A phenylalanine on one of the target's strands marks this site, which also takes in helical residues and acidic loops. The target is an ATPase from Pseudomonadota, and the binder is a 91-residue minibinder. All structures and binding effects here are computed, not measured, and may be mistaken.

Target sequence: MTTITHATIVMERTYNAAPARVFHAWEDRKARERWQAPDETIQIRYEDADFRQGGRDVARCIEADGAEFLATVYYLEIRRDQRIVFTEAVAQRNANVSAALISVELSSVKTGTLQRVTMQIASFDESGMEKGYEHGWGMALDNLAKEFEQ

Starting binder: DDDDDELRSRAERMLRRLLKKLDAIEESASKKGKKGSKAGLAAIKALVKKFQKDPNEDDLEELAALLREVGISVSFRFFYYMFRFLARRRR

Modelled complex:
């Protein structure tokens, strides 16, 4: 019996915006609080936000019933308008439920930006986070497109 | 144990909350034509109710696909609790 499940998930999206605009939506704390929240009953609040190589983010996802997830992010590599590589540890009730290495790559294409996000996930204690990452981040990346609508 | 009971209770509350959200969206769509709102909402509501009676992974994956297709977002936490609930049932 194992207590860690591993998964690698690759998600691609094309956004009707230049790479600099897409990159800014990852860079800007206020933008992240908007597009990572699925609706107004869920609050994403960054207690720390330090978007730079070697920086750390601490964010809470707060549900209407008061339940919380805590995400701790360490930025490992940032190349402006091109790539963002970071770790993310997700905790609930003071216990980690997952850790992941997340790589964001941005390429200019004729219609805007091709974004590829690769997530290498360790899910602890059969938490199901590998499925949670797939579906939850999939929706977040769909919401990200809304930042570029005029 | 107590953790399993809490997980079931939270999953049930989240499913009820989703149904209330769908009802609110359906009512708003009746006043303003939102794309795919009425037909897709009925299918999602039926699947949520089916899942409540017989939780299984195939239906949860279908629910996730339908939510994305219709453009209805749920929290990251929703999938966390639903899949964790299913994993604990299989033990």
């Amino acid at each position: 019996m194992t207590t860690i499940t591993h998964a690698t998930i690759v998600m691609e999206r094309t956004y009707n915006a230049a790479p600099a605009r897409v990159f800014h939506a990852w860079e800007d704390r206020k933008a992240r609080e908007r597009w990572q929240a699925p609706d107004e009953t869920i609050q994403i609040r960054y207690e720390d936000a330090d978007f730079r190589q070697g920086g750390r983010d601490v964010a809470r996802c707060i549900e209407a019933d008061g339940a919380e997830f805590l995400a701790t992010v360490y930025y490992l590599e940032i190349r402006r308008d091109q790539r963002i590589v970071f770790t993310e540890a997700v905790a609930q009730r003071n216990a980690n439920v997952s850790a992941a290495l997340i790589s964001v790559e941005l390429s200019s294409v004729k219609t805007g930006t091709l974004q590829r996000v690769t997530m290498q996930i360790a899910s602890f204690d059969e938490s199901g986070m590998e499925k949670g990452y797939e579906h939850g981040w999939g929706m977040a990346l769909d919401n990200l497109a809304k930042e570029f609508e005029q | 144990d107590d953790d399993d009971d809490e997980l079931r209770s939270r999953a049930e509350r989240m499913l009820r909350r989703l149904l209330k959200k769908l009802d609110a969206i359906e009512e708003s769509a009746s006043k303003k034509g939102k794309k795919g709102s009425k037909a897709g909402l009925a299918a999602i509501k039926a699947l949520v109710k089916k899942f409540q009676k017989d939780p299984n992974e195939d239906d949860l994956e279908e629910l996730a696909a339908l939510l994305r297709e219709v453009g209805i977002s749920v929290s990251f936490r929703f999938f966390y609790y639903m899949f964790r609930f299913l994993a604990r049932r299989r033990r």

The starting design has no reliable placement on the target. Each round mutates the running best and is judged against it.

Round 1. If we introduce R91K, predicted binding holds steady. Swapping one positive side chain for another at the binder's C-terminus leaves the placement unresolved, and we keep the starting design.

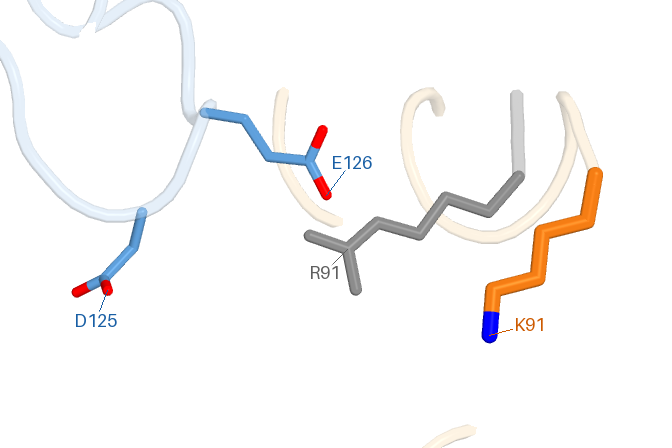
R91K near target Asp125 and Glu126, with the old side chain gray, the new one orange and target residues blue. Each close-up shows one of several predicted models, with close polar atoms joined by dashes; the text goes by what most predictions agree on, which may be fewer bonds.

Round 2. The binder bearing I72R is predicted to stick about as well as the running best. A charge replaces a hydrophobic loop residue, but there is still no dependable interface to inspect. The mutation is set aside.

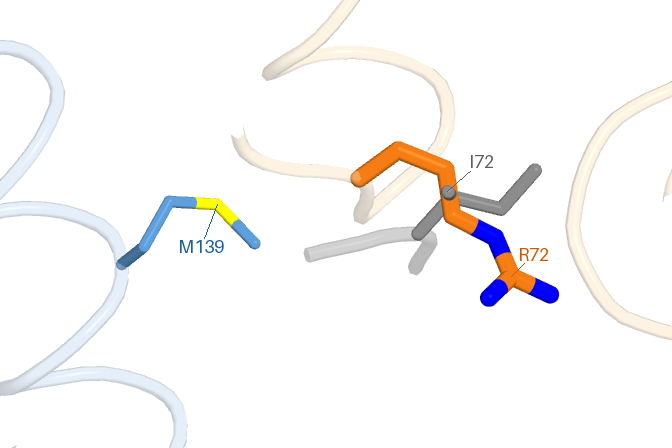
I72R with target Met139.

Round 3. For F79H+R91N, the computed change in binding is a decrease. Helix 4 gets a more polar ring and the tail loses a charge. Neither design docks convincingly, so contacts cannot explain the drop, and the start remains the running best.

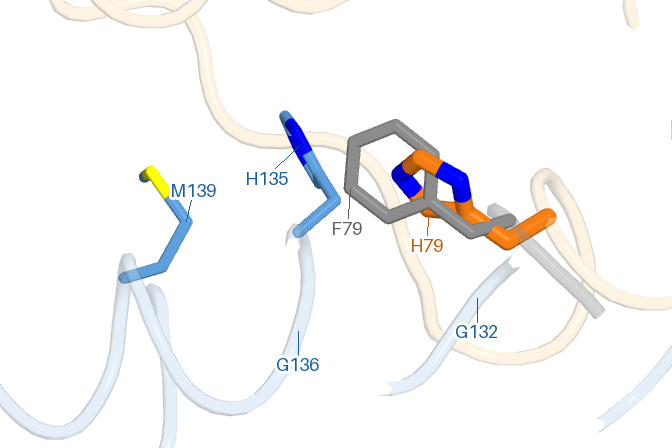
F79H with target Gly132, His135, Gly136 and Met139.

Round 4. Per the calculation, R68I+R77F appears to boost binding. A defined complex emerges. Binder Ile68, in helix 3, rests on target Glu134 and His135, while binder Phe77, in helix 4, lies against target Cys61, Glu63, Phe69 and Met129. Nonpolar side chains probably suit these surfaces better than arginines, which are costly to bury. The pair shares the credit and is carried forward.

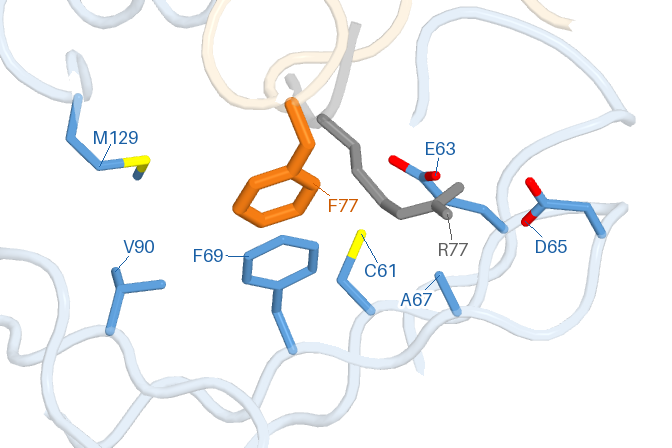
R77F with target Cys61, Glu63, Phe69 and Met129.

Round 5. Relative to the running best, Y81K is predicted to strongly disfavor complex formation. Binder Tyr81, in helix 4, lies against target Phe69 and hydrogen-bonds to Gln92. With lysine, the binder has no reliable placement, probably because a flexible, charged chain cannot stand in for the ring and its hydroxyl. Tyr81 stays.

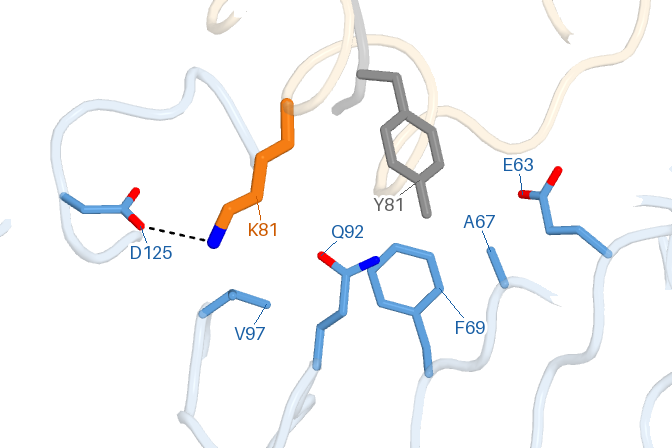
Y81K with target Glu63, Phe69 and Gln92.

Round 6. If we introduce F76P, the model gives tighter binding. In the loop before helix 4, binder Phe76 touches target Met129, Gly132, Tyr133 and Gly136. Proline keeps the glycines and trades the other partners for Pro38. Its compact ring may fit this spot better and stiffen the loop. We carry it forward.

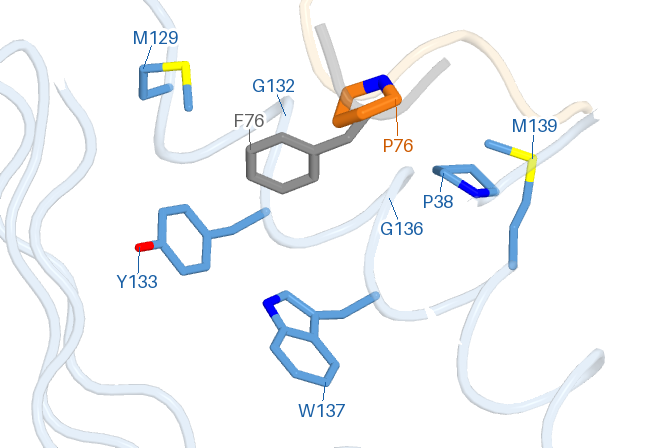
F76P with target Pro38, Met129, Gly132, Tyr133 and Gly136.

Round 7. The binder bearing I68G is expected to stick worse than the running best. Isoleucine covers target Glu134 and His135, whereas glycine only grazes His135. Lost packing is a likely cause, and glycine may also loosen helix 3. Ile68 stays.

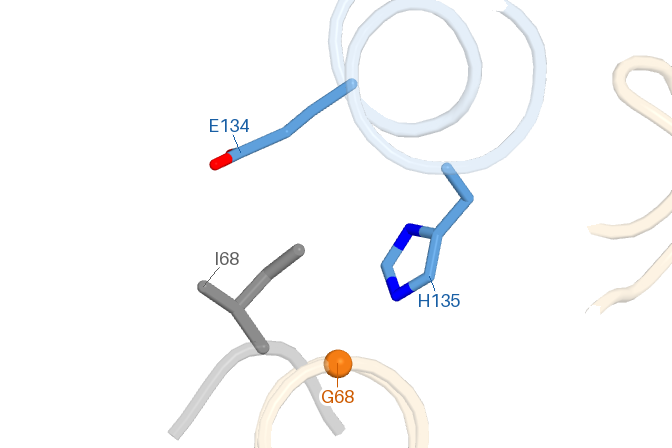
I68G with target Glu134 and His135.

Round 8. For V74L, the predicted change in binding is a decrease. This binder loop residue still leans on target His135 and adds a backbone hydrogen bond to it. New contacts form elsewhere too, but binder Pro76 loses target Gly136, Phe77 loses target Ile42, and Arg90 loses its salt bridge to target Glu126. The longer side chain may nudge the binder out of its seat, so we keep valine.

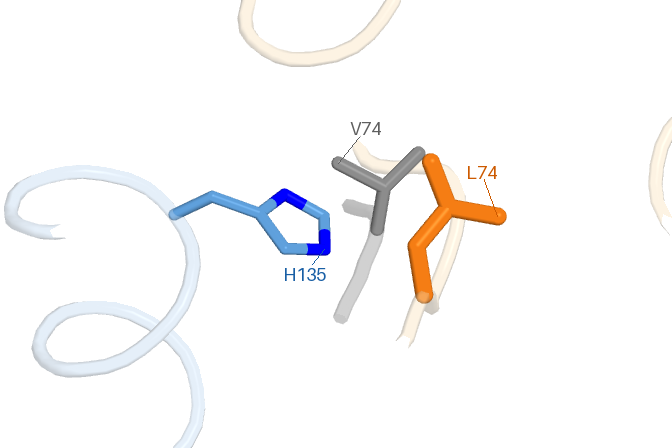
V74L with target His135.

Round 9. Per the model, F79S appears to compromise binding severely. Binder Phe79, in helix 4, lies on target Lys131 and His135, and with serine the complex is no longer well defined. A broad ring can cover the lysine's hydrocarbon stem and the histidine, which a small polar group presumably cannot. Phe79 stays.

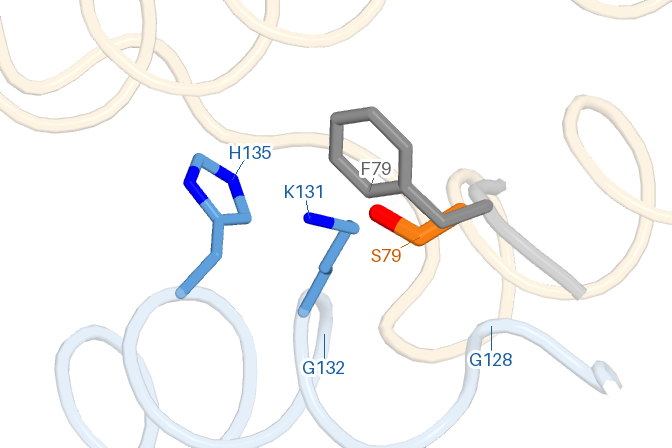
F79S with target Lys131 and His135.

Round 10. Relative to the running best, Y80L seems to disfavor the modelled complex. Binder Tyr80, in helix 4, nestles among target Phe69, Gln92, Val97, Ser127 and Met129, and hydrogen-bonds to Gln92. Leucine loses Gln92 altogether while keeping the rest. Elsewhere, binder Ser75 gains a hydrogen bond to target Glu63, and Phe77 slips off target Ile42. Leucine may be too short to fill the space, and we drop it.

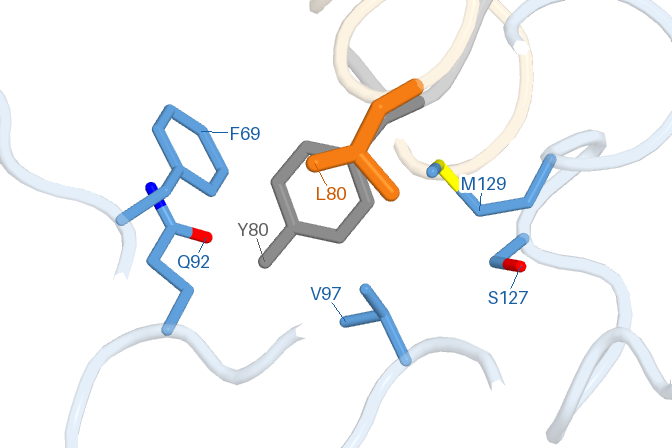
Y80L with target Phe69, Gln92, Val97, Ser127 and Met129.

Round 11. If we introduce F77N, predicted binding becomes far looser. Binder Phe77 spans target Ile42, Cys61, Glu63, Phe69 and Met129, and asparagine leaves the placement uncertain. This mostly nonpolar patch seems to need a large hydrophobic partner, which also fits the unresolved docking with arginine here. Phe77 stays.

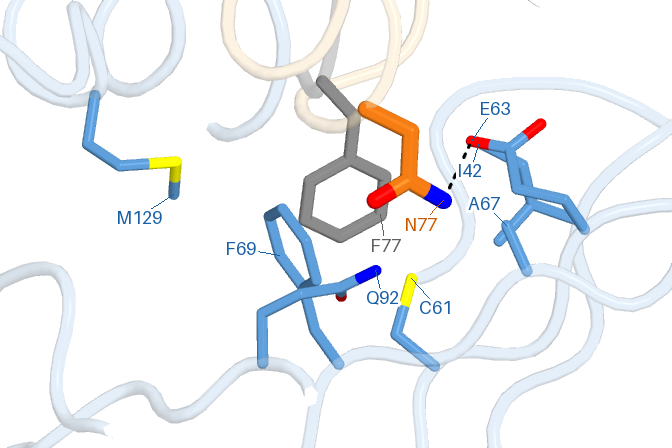
F77N with target Ile42, Cys61, Glu63, Phe69 and Met129.

Round 12. The binder bearing A87K is predicted to stick better than the running best. Alanine, late in helix 4, makes no lasting contact. Lysine reaches the backbone of target Asp125 and Glu126 with hydrogen bonds and rests against Glu126, so its length and charge likely suit this acidic loop. Binder Tyr81 gains a hydrogen bond to target Glu63, while Arg90 gives up its salt bridge to Glu126. Lys87 is carried forward.

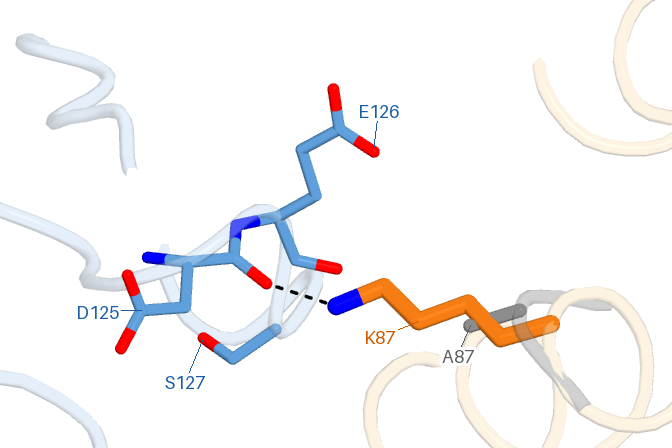
A87K with target Asp125, Glu126 and Ser127.

Round 13. For P76F, the computed change in binding is a large decrease. Binder Pro76 now sits against target Pro38, Ile42 and Gly136. Phenylalanine returns to Met129, Gly132, Tyr133 and Gly136, and binder Tyr81 loses its hydrogen bond to target Glu63. The bulky ring may disturb the seating of helix 4. Proline stays.

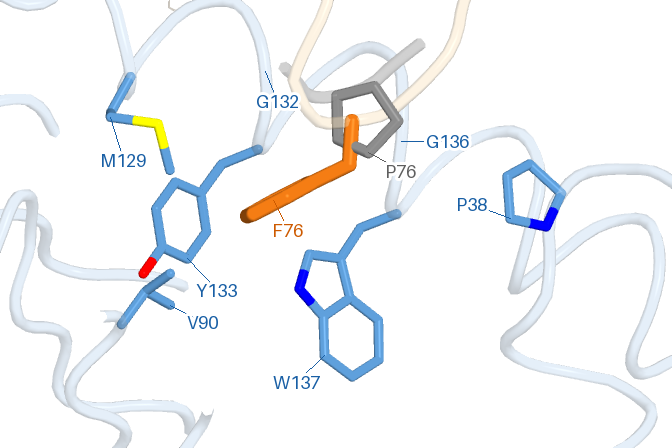
P76F with target Pro38, Met129, Gly132, Tyr133 and Gly136.

Round 14. Per the calculation, I68M+P76F appears to compromise binding. Binder Met68 covers target Glu134 and His135, as isoleucine does. Phe76 again leaves target Pro38 and Ile42 for the helix, this time reaching Trp137 too. Binder Phe77 loses target Ile42, while Arg84 gains a hydrogen bond to target Gln92. The drop is milder than with P76F alone, so methionine may cushion it, but we keep neither mutation.

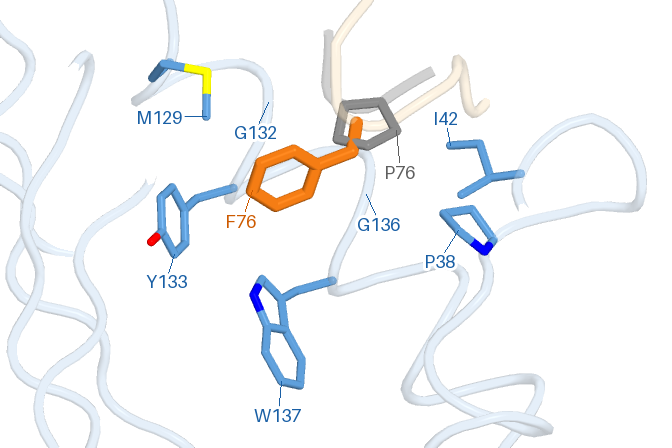
P76F, made alongside I68M, with target Pro38, Ile42, Met129 and Trp137.

Round 15. Relative to the running best, P76S is predicted to disfavor complex formation. Serine only brushes target Pro38, Ile42, Gly132 and Gly136. Smallness alone is apparently not enough, and proline's nonpolar surface or rigidity probably matters too. Pro76 stays.

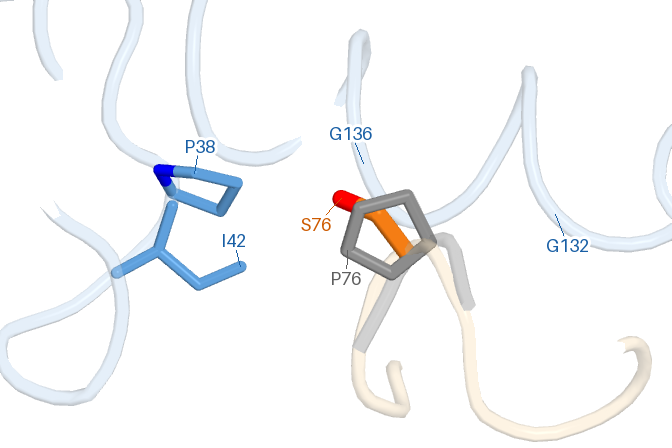
P76S with target Pro38, Ile42, Gly132 and Gly136.

Round 16. If we introduce Y80F+R90A, we see tighter predicted binding. Binder Phe80 gives up the hydrogen bond to target Gln92 but, unlike leucine, keeps all of tyrosine's packing partners. This suggests that the ring matters more than the hydroxyl. Binder position 90, in helix 4, has no persistent contact before or after. The contacts do not account for the gain, and neither mutation can claim it alone. Both are carried forward.

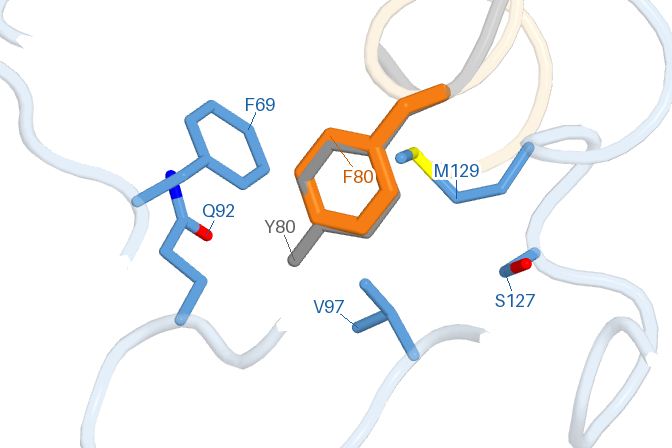
Y80F with target Phe69, Gln92, Val97, Ser127 and Met129.

Round 17. The binder bearing L67I is expected to stick far worse than the running best. This helix 3 residue goes from skimming target His135 to pressing on it, and binder Ser75 gains a hydrogen bond to target Glu63. However, binder Pro76 loses target Gly136, and Tyr81 loses both its packing and its hydrogen bond with Glu63. Branching close to the backbone may shift the helix and unsettle the wider interface. Leu67 stays.

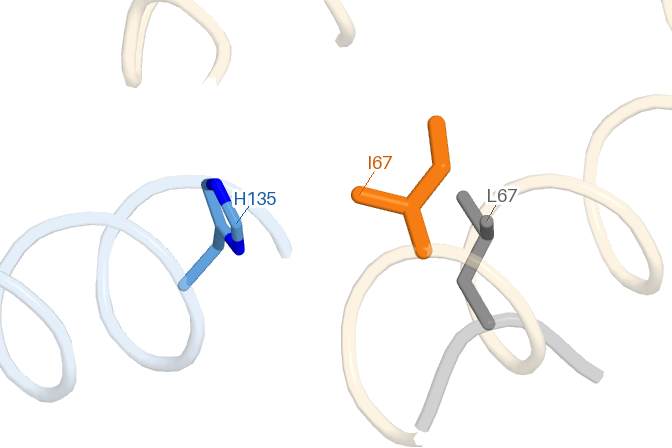
L67I with target His135.

Round 18. For D3K+P76H, the predicted change in binding is a large decrease. Binder position 3, in helix 1, holds no lasting contact either way. His76 leaves target Pro38 and Ile42 to lie on Gly132, Tyr133 and Gly136. Binder Ala64 loses target Lys131, Phe77 loses target Ile42, and Tyr81 loses its hydrogen bond to target Glu63. The resemblance to P76F points toward histidine, though the charge reversal may contribute. We drop both.

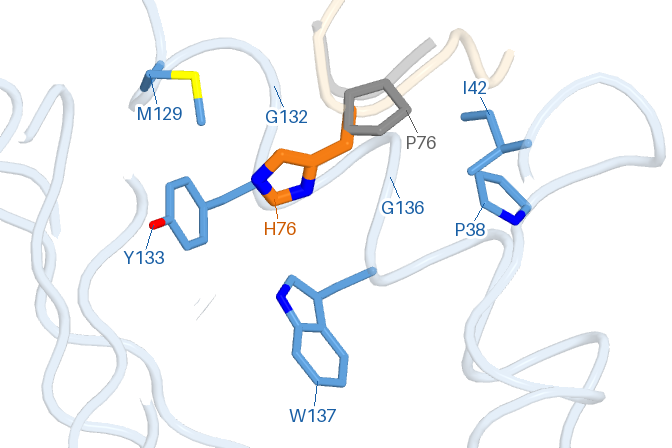
P76H with target Pro38, Ile42, Gly132, Tyr133 and Gly136.

The best design overall comes from round 16 and carries R68I+F76P+R77F+Y80F+A87K+R90A. It is predicted to bind far better than the start, with a confidently modelled interface.

Final binder: DDDDDELRSRAERMLRRLLKKLDAIEESASKKGKKGSKAGLAAIKALVKKFQKDPNEDDLEELAALLIEVGISVSPFFFFYMFRFLKRRAR

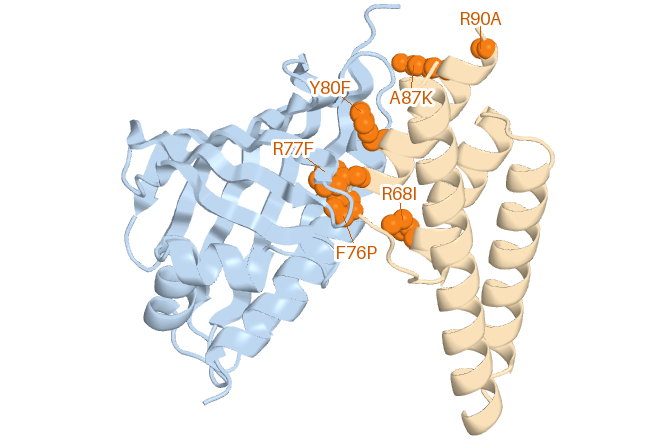
The final complex, with the target pale blue, the binder pale orange and side chains that differ from the start as orange spheres.

For this target, the predictions favor an aromatic cluster on binder helix 4. Phe77 and Phe80 cover the patch around target Phe69 and Met129, Tyr81 adds hydrogen bonds to target Glu63 and Gln92, and Phe79 lies on target Lys131. Just before that helix, they favor a compact, rigid Pro76 against target Pro38, Ile42 and Gly136. Target Glu134 and His135 suit a hydrophobic side chain at binder position 68, and the acidic loop at Asp125 and Glu126 suits binder Lys87. The final model also shows salt bridges from binder Arg10, Arg13 and Arg17 to target acids, and from binder Glu61 to target Lys131, though no round mutates these positions.

The predictions argue against trading the aromatic rings for small, polar or charged side chains, against leucine at 80, against bulky rings or serine at 76, and against glycine at 68. They also favor leaving binder Leu67 and Val74 alone, since even conservative swaps beside target His135 gain a local contact while losing others across the interface.